A binder for citrate lyase holo-[acyl-carrier protein] synthase from Aminiphilus faces a mixed chemical problem. The site has a leucine-rich strand with backbone groups open to hydrogen bonding, flanked by helices carrying both acidic and basic side chains. A partner has to cover the greasy parts while accommodating the polar backbone and charges of either sign.

Target sequence: MNVIVHSVLDGRDERRFLQESLFERGASVIVQLALNIPGYPKRMEGDLSCLLRTYTLFRRALPDGAGFLARCLLENGAGLALCMALCEVDGNALKRLCVFLEESLSWGRILDADVVVPQGPLSRREFGLPPRRCLLCEDDAKSCARRGTHSMHVLRETVRVLLARIRDNGESVQRSFGGFSAVPASTR

The starting design is a 64-residue minibinder with two helices: MKKDYEFKFPSKNLKIVEKLYESVKEWFKEDDTEEGEELFKDLTEILKDQIELIKYLKKKNKKK

The predicted pose of the binder on its target:
Amino acid sequence: MNVIVHSVLDGRDERRFLQESLFERGASVIVQLALNIPGYPKRMEGDLSCLLRTYTLFRRALPDGAGFLARCLLENGAGLALCMALCEVDGNALKRLCVFLEESLSWGRILDADVVVPQGPLSRREFGLPPRRCLLCEDDAKSCARRGTHSMHVLRETVRVLLARIRDNGESVQRSFGGFSAVPASTR
Amino acid sequence: MKKDYEFKFPSKNLKIVEKLYESVKEWFKEDDTEEGEELFKDLTEILKDQIELIKYLKKKNKKK
Repeated sequence: MNVIVHSVLDGRDERRFLQESLFERGASVIVQLALNIPGYPKRMEGDLSCLLRTYTLFRRALPDGAGFLARCLLENGAGLALCMALCEVDGNALKRLCVFLEESLSWGRILDADVVVPQGPLSRREFGLPPRRCLLCEDDAKSCARRGTHSMHVLRETVRVLLARIRDNGESVQRSFGGFSAVPASTR
Repeated sequence: MKKDYEFKFPSKNLKIVEKLYESVKEWFKEDDTEEGEELFKDLTEILKDQIELIKYLKKKNKKK
């Protein structure tokens, strides 16, 4: 097993450690946003912008009264992830929102929006929903990847183009704040 | 290997906060657009929460 595969597995273990720490702190439900980047490395230009845009849409869609107990960005061998502990909102409602984002966003096929409760992650199957689809075709993503239906080069180039498009669209709606000073002071 | 997370995560994650802060500065330097206000504000709120989580985990580790 090569060093890159170990790095990805270690990254996933770190995500699980964070989730467990948040449950110990009193979280009852966690949402984790990540991108399904094919191949290696798990970081690509535009991935942070895409993740933040997903987060903004998620936050806007939260029901009144919902709040955050914690939010944490992770960067590791598995790529970027935003881990959120929420309060005053039902995990089933969050799962329906996460599935909606995965199905409706133009980048939804690379979006991995998980809802985790202390008993474990909530699955699409438990909600009577089909599995996530492949990036390039209408087949089940896991089955398509297992068969090796698409070359890694094609998969990665497709994601690269998608992320570039999202960055460009986000740039067109973003407002310039030259000299924006509300950024927190360094916590070094 | 997995036990290392309890002791290393706070300092590692603080480096991630610093890196992401520098990344935001580069956004304003090169791509300072009006469209970024909401994303920037959201990132700032995430990082604020993240710093509080780091403090909590550091305190928890000292009890061990």

All structures here are computed, and every effect on binding is a judgment drawn from a predicted interface, not a measurement. Each mutant is made from, and compared with, the best binder so far, called the template.

E37K is predicted to leave binding about the same. This position on the binder's second helix makes no steady target contact as either glutamate or lysine, which probably explains why reversing its charge matters so little. The pose shifts and binder Trp27 loses contact with target Ser49. The starting design remains the template.

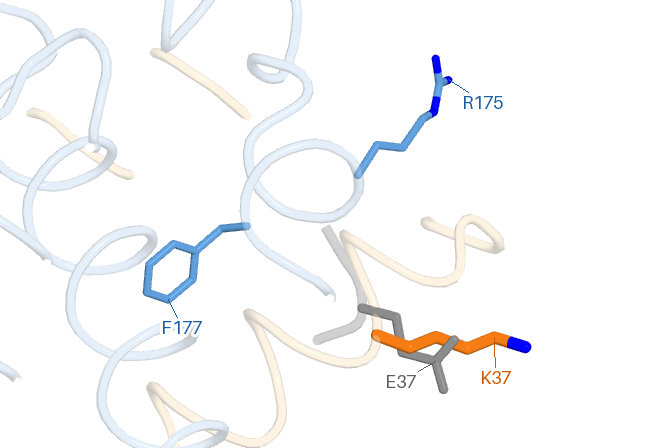
E37K is shown near target Arg175 and Phe177, with the old side chain in gray, the new one in orange and target residues in blue. Only one of the repeated predictions is pictured each time, with dashes for its possible hydrogen bonds; a bond that most other predictions lack is treated as absent in the text.

With Y5R and W27F together, both in the first helix, the mutant is expected to be a stronger binder. Tyr5 lies against the target's Asp13, Glu14 and Phe17. Arginine keeps those contacts and adds a salt bridge to target Asp10, a natural match for this acidic stretch. At binder position 27, the smaller ring trades target Ser49 for Arg167. Either mutation could account for the gain, and both enter the template.

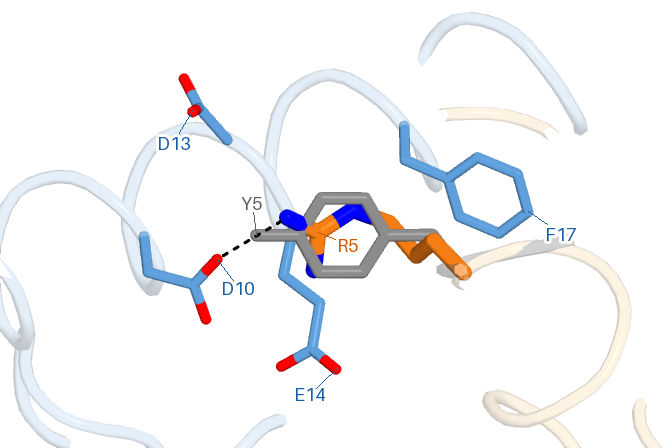
Y5R is shown with target Asp10, Asp13, Glu14 and Phe17.

S23E is predicted to boost binding. Ser23, in the binder's first helix, has no steady partner, whereas glutamate reaches far enough to form a salt bridge with target Arg43 and rest against Leu48. Binder Lys19, Leu20 and Phe27 also gain contacts, with target Glu75, Leu80 and Ser49 respectively. These gains appear to outweigh the new carboxylate's proximity to the target's acidic Asp47 and Glu75. The template now carries Y5R, W27F and S23E.

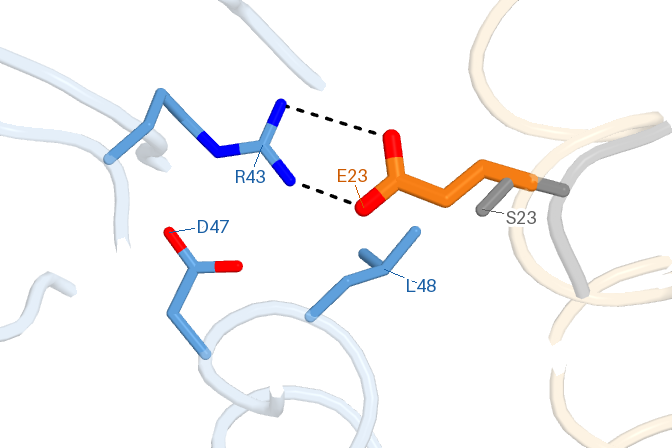
S23E is shown with target Arg43, Asp47 and Leu48.

The K63A mutant is expected to bind about as well as the template. Neither lysine nor alanine holds a target contact from this spot at the end of the second helix, so there seems to be little to gain or lose. The mutation is not kept.

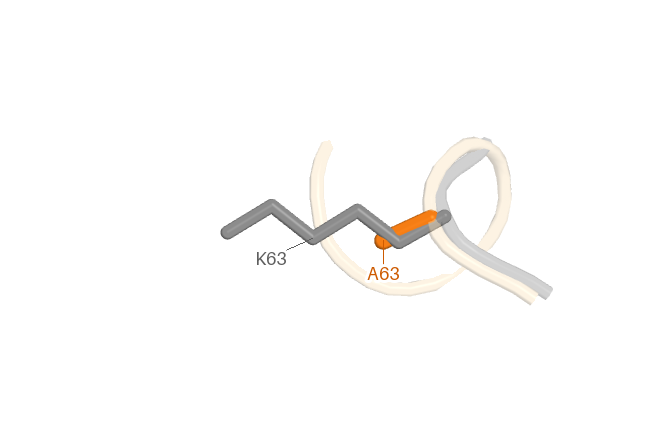
K63A is shown alone, with no target residue close enough to draw.

Q50W is predicted to diminish binding sharply. Gln50, in the binder's second helix, sits on the target strand against Cys72 and Leu73. Its backbone hydrogen-bonds to that of target Arg71, and its side chain to the backbone of Leu73. Tryptophan touches target Leu18, Cys72 and Leu74 but makes neither bond, and the pose shifts. Although binder Asp49 picks up a bond to the Arg71 backbone, hydrophobic bulk seems a poor substitute for glutamine's fit. The template keeps Gln50.

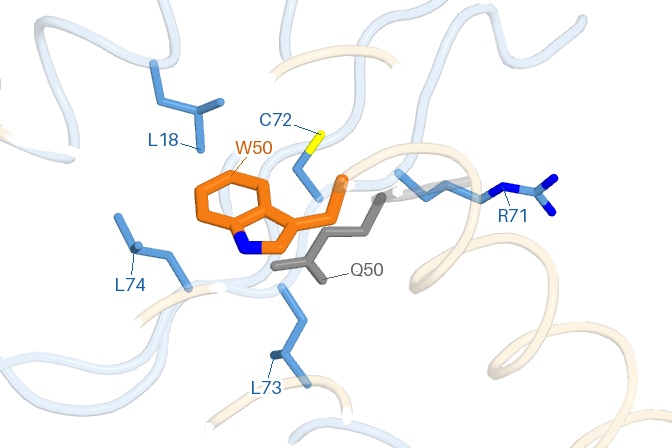
Q50W is shown with target Leu18 and Arg71 through Leu74.

Combining F9Y with E23D gives what is expected to be a much weaker binder. Phe9, in the first helix, nestles against target Glu14, Phe17 and Leu74, while tyrosine only grazes Glu14, perhaps because its hydroxyl is hard to accommodate there. Asp23, one methylene shorter than glutamate, loses target Arg43 and Leu48. Binder Arg5 also comes away from target Asp10, Asp13 and Glu14. The cost cannot be divided between the two mutations, and neither is kept.

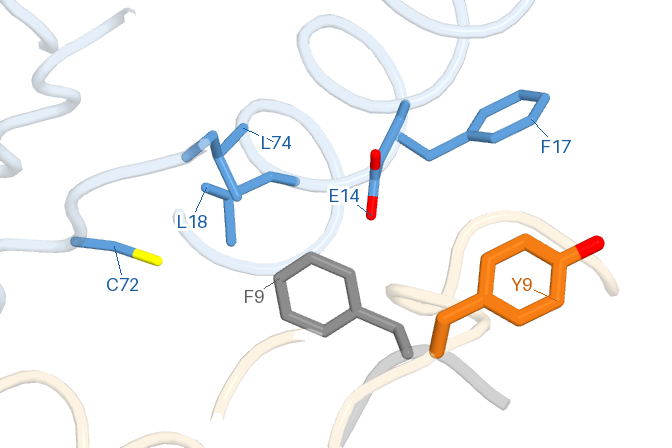
F9Y is shown with target Glu14, Phe17, Leu18, Cys72 and Leu74.

For Q50N, the prediction is a large drop in binding. Asparagine still touches target Cys72 and hydrogen-bonds to the Leu73 backbone, but the packing on Leu73 and the backbone bond to Arg71 disappear. The pose shifts, and binder Phe9 loses target Phe17. An amide alone is evidently not enough: glutamine's length probably holds the helix at a suitable distance from the strand. The template is unchanged.

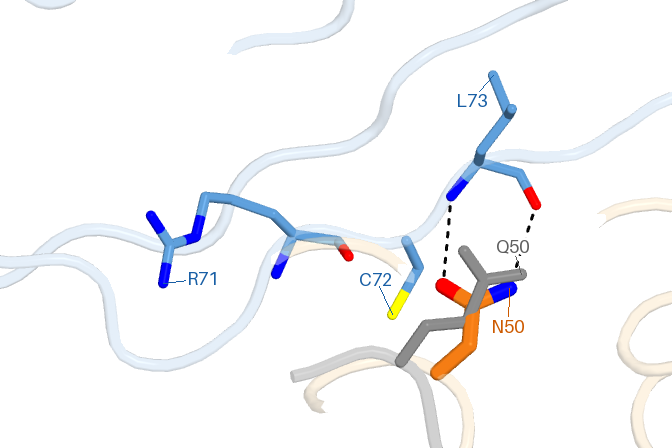
Q50N is shown with target Arg71, Cys72 and Leu73.

The mutant carrying R5Q and I16N is expected to be a weaker binder. Neutral Gln5 gives up the salt bridge to target Asp10 and only brushes Asp13 and Phe17. Further along the first helix, Asn16 replaces isoleucine's packing on target Glu75 with a hydrogen bond to that residue's backbone. Binder Asn13 also loses its bond to the backbone of target Leu73. Lost charge pairing and lost packing are both plausible causes, and both mutations are dropped.

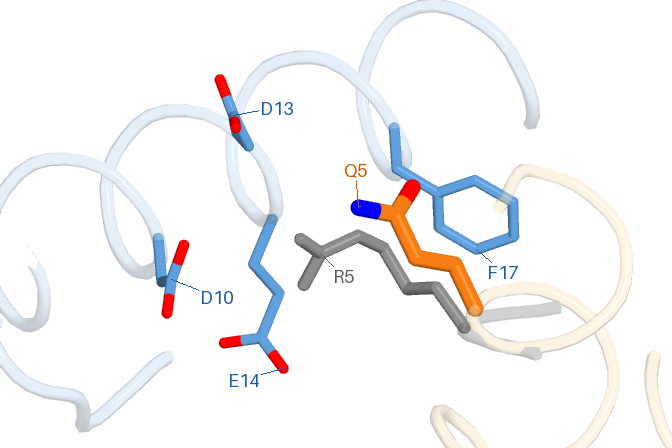
R5Q is shown with target Asp10, Asp13, Glu14 and Phe17.

F9L is predicted to diminish binding greatly. Leucine keeps target Glu14 and Leu74 and adds Leu18, but it no longer meets Phe17, and binder Arg5 loses its packing on target Asp13 and Glu14. Hydrophobicity alone does not seem to suffice. Taken with the tyrosine mutant, this suggests a preference for a flat, wholly nonpolar ring, and Phe9 stays.

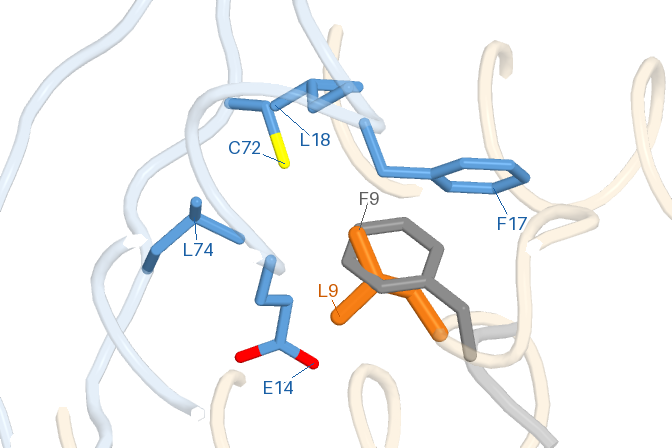
F9L is shown with target Glu14, Phe17, Leu18, Cys72 and Leu74.

E23Y paired with Q50V is expected to make a far weaker binder. Tyr23 exchanges the salt bridge to target Arg43 for a hydrogen bond to Ser49 and packing on Ser49 and Leu52. Val50 touches only target Cys72, with both hydrogen bonds to the strand gone, and the pose shifts. The other mutants at position 50 suggest that losing glutamine could be enough, though tyrosine's share is unknown. Neither mutation is adopted.

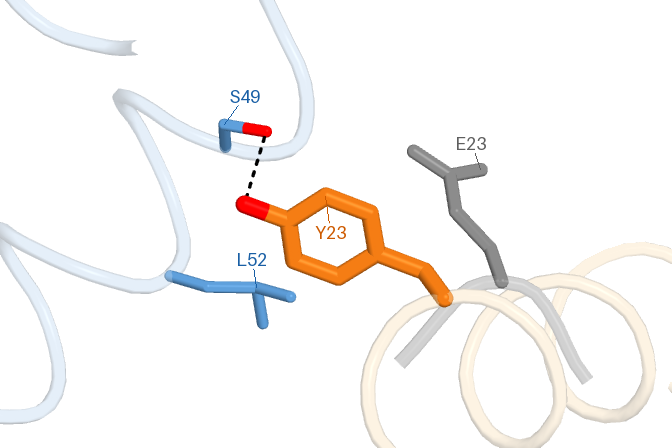
E23Y is shown with target Ser49 and Leu52, with the old binder laid onto the new pose.

A steep loss of binding is predicted for I46M. From the second helix, Ile46 packs among target Tyr55, Arg71, Leu73 and Leu82. Methionine retains all of these but Leu73. The pose shifts, and binder Asn13 loses its hydrogen bond to the backbone of that same leucine. The branched, less flexible isoleucine may seat the binder on the strand in a way a linear side chain cannot, and it remains in the template.

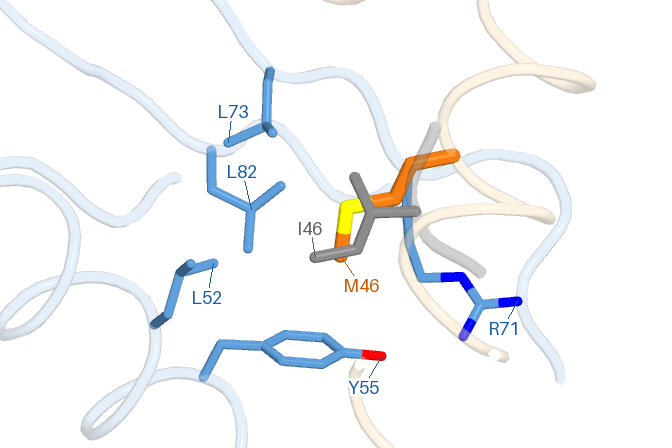
I46M is shown with target Leu52, Tyr55, Arg71, Leu73 and Leu82.

N13E is expected to yield a weaker binder. Asn13, in the first helix, hydrogen-bonds to the backbone of target Leu73, while glutamate finds no steady partner. A likely reason is that the amide can donate a hydrogen bond and a carboxylate cannot. Binder Arg5 again loses target Asp10, Asp13 and Glu14. The mutation is set aside.

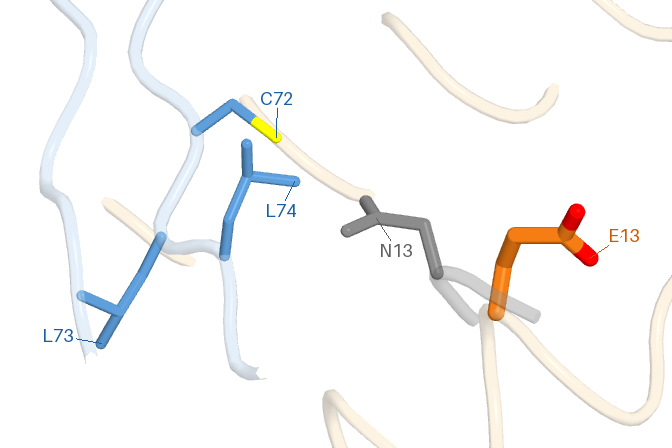
N13E is shown with target Cys72, Leu73 and Leu74.

Together, N13W and L53D are predicted to diminish binding severely. Trp13 hydrogen-bonds to target Glu14 and lies against Glu14, Leu18, Cys72 and Leu74, but lacks the bond to the Leu73 backbone. In the second helix, Asp53 abandons leucine's packing on target Leu22 and Cys72 for a salt bridge with Arg25. The new contacts apparently fail to replace the old, though neither mutation can be singled out. The template stands.

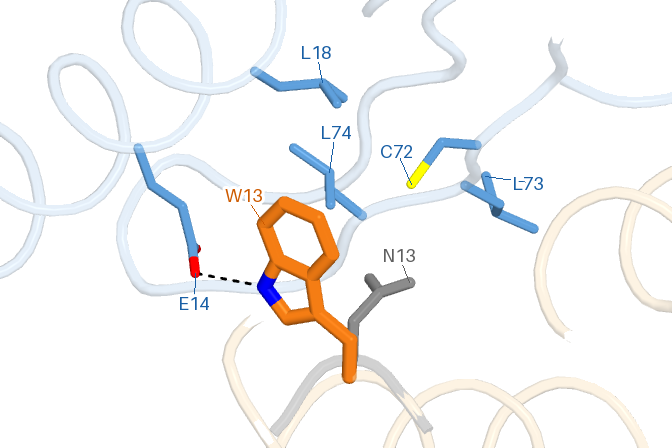
N13W is shown with target Glu14, Leu18, Cys72, Leu73 and Leu74.

The K2T and E23W mutant is expected to be a much weaker binder. Near the start of the first helix, threonine forfeits Lys2's salt bridge with target Glu20. Trp23 loses target Arg43 and Leu48 and hardly reaches Ser49, while binder Asn13 loses its bond to the strand. Removing a charge pair at each position plausibly loosens this helix, although the individual costs are unknown. Both mutations are discarded.

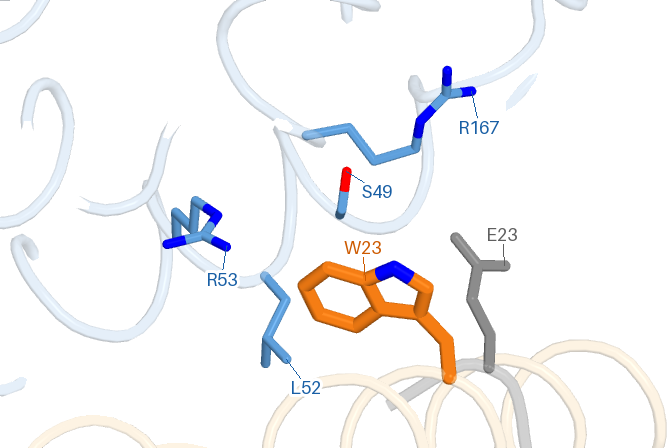
E23W is shown with target Ser49, Leu52, Arg53 and Arg167, with the old binder laid onto the new pose.

I16N combined with L53F is predicted to diminish binding. Asn16 again swaps packing on target Glu75 for a bond to its backbone. Phe53 keeps target Leu22 and spreads onto Leu18, Ser21 and Arg25, but leaves Cys72. Both mutants containing I16N fall behind, which casts suspicion on it without isolating it, and the contacts offer no clear explanation. Neither mutation is carried forward.

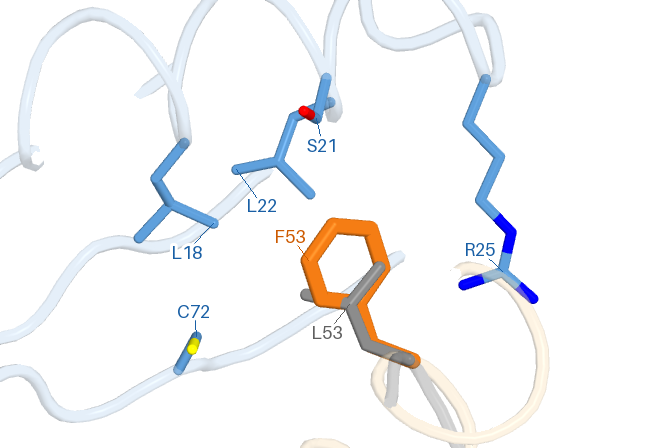
L53F is shown with target Leu18, Ser21, Leu22, Arg25 and Cys72.

With F28M and D49H, a far weaker binder is expected. Binder Phe28 only skims target Ser49 and Arg53, and methionine has no steady contact. In the second helix, His49 touches target Ala70 and Arg71 and bonds to the Arg71 backbone, but lacks aspartate's salt bridge to that arginine. The pose shifts. The missing charge pair is a plausible cause, though Phe28 might also support the binder's own fold. The template is retained.

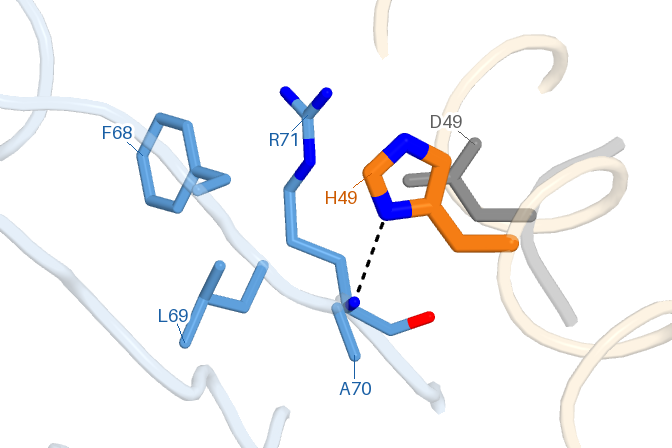
D49H is shown with target Phe68, Leu69, Ala70 and Arg71.

The best design overall carries Y5R, W27F and S23E. It has a confidently modelled interface and is expected to be a much stronger binder than the starting design.

Final sequence: MKKDREFKFPSKNLKIVEKLYEEVKEFFKEDDTEEGEELFKDLTEILKDQIELIKYLKKKNKKK

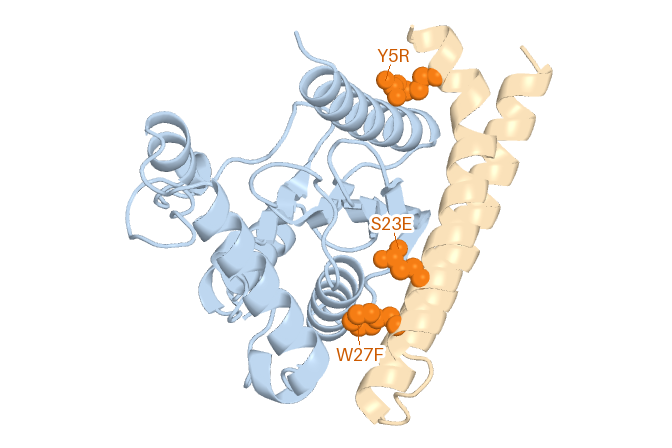
The whole final complex is shown with the target in pale blue, the binder in pale orange and the side chains that differ from the start as orange spheres.

The predictions favor a binder that fits closely against the target strand around Arg71 to Leu74. On the binder, that means glutamine at 50 and asparagine at 13 to bond with the target backbone, branched isoleucine at 46, and phenylalanine at 9 against target Phe17 and Leu74. Around this core, they favor a long acidic side chain at binder position 23 for target Arg43. Binder Arg5 facing target Asp10, Asp49 facing target Arg71, and Lys2, Ile16, Phe27 and Leu53 also belong to the preferred design, though they are tested only in paired mutations. Binder positions 37 and 63 tolerate the changes tried. The things to avoid are shortening or enlarging Gln50, replacing the ring at 9, straightening the side chain at 46, and trading hydrogen bonds to the strand for bulk or negative charge.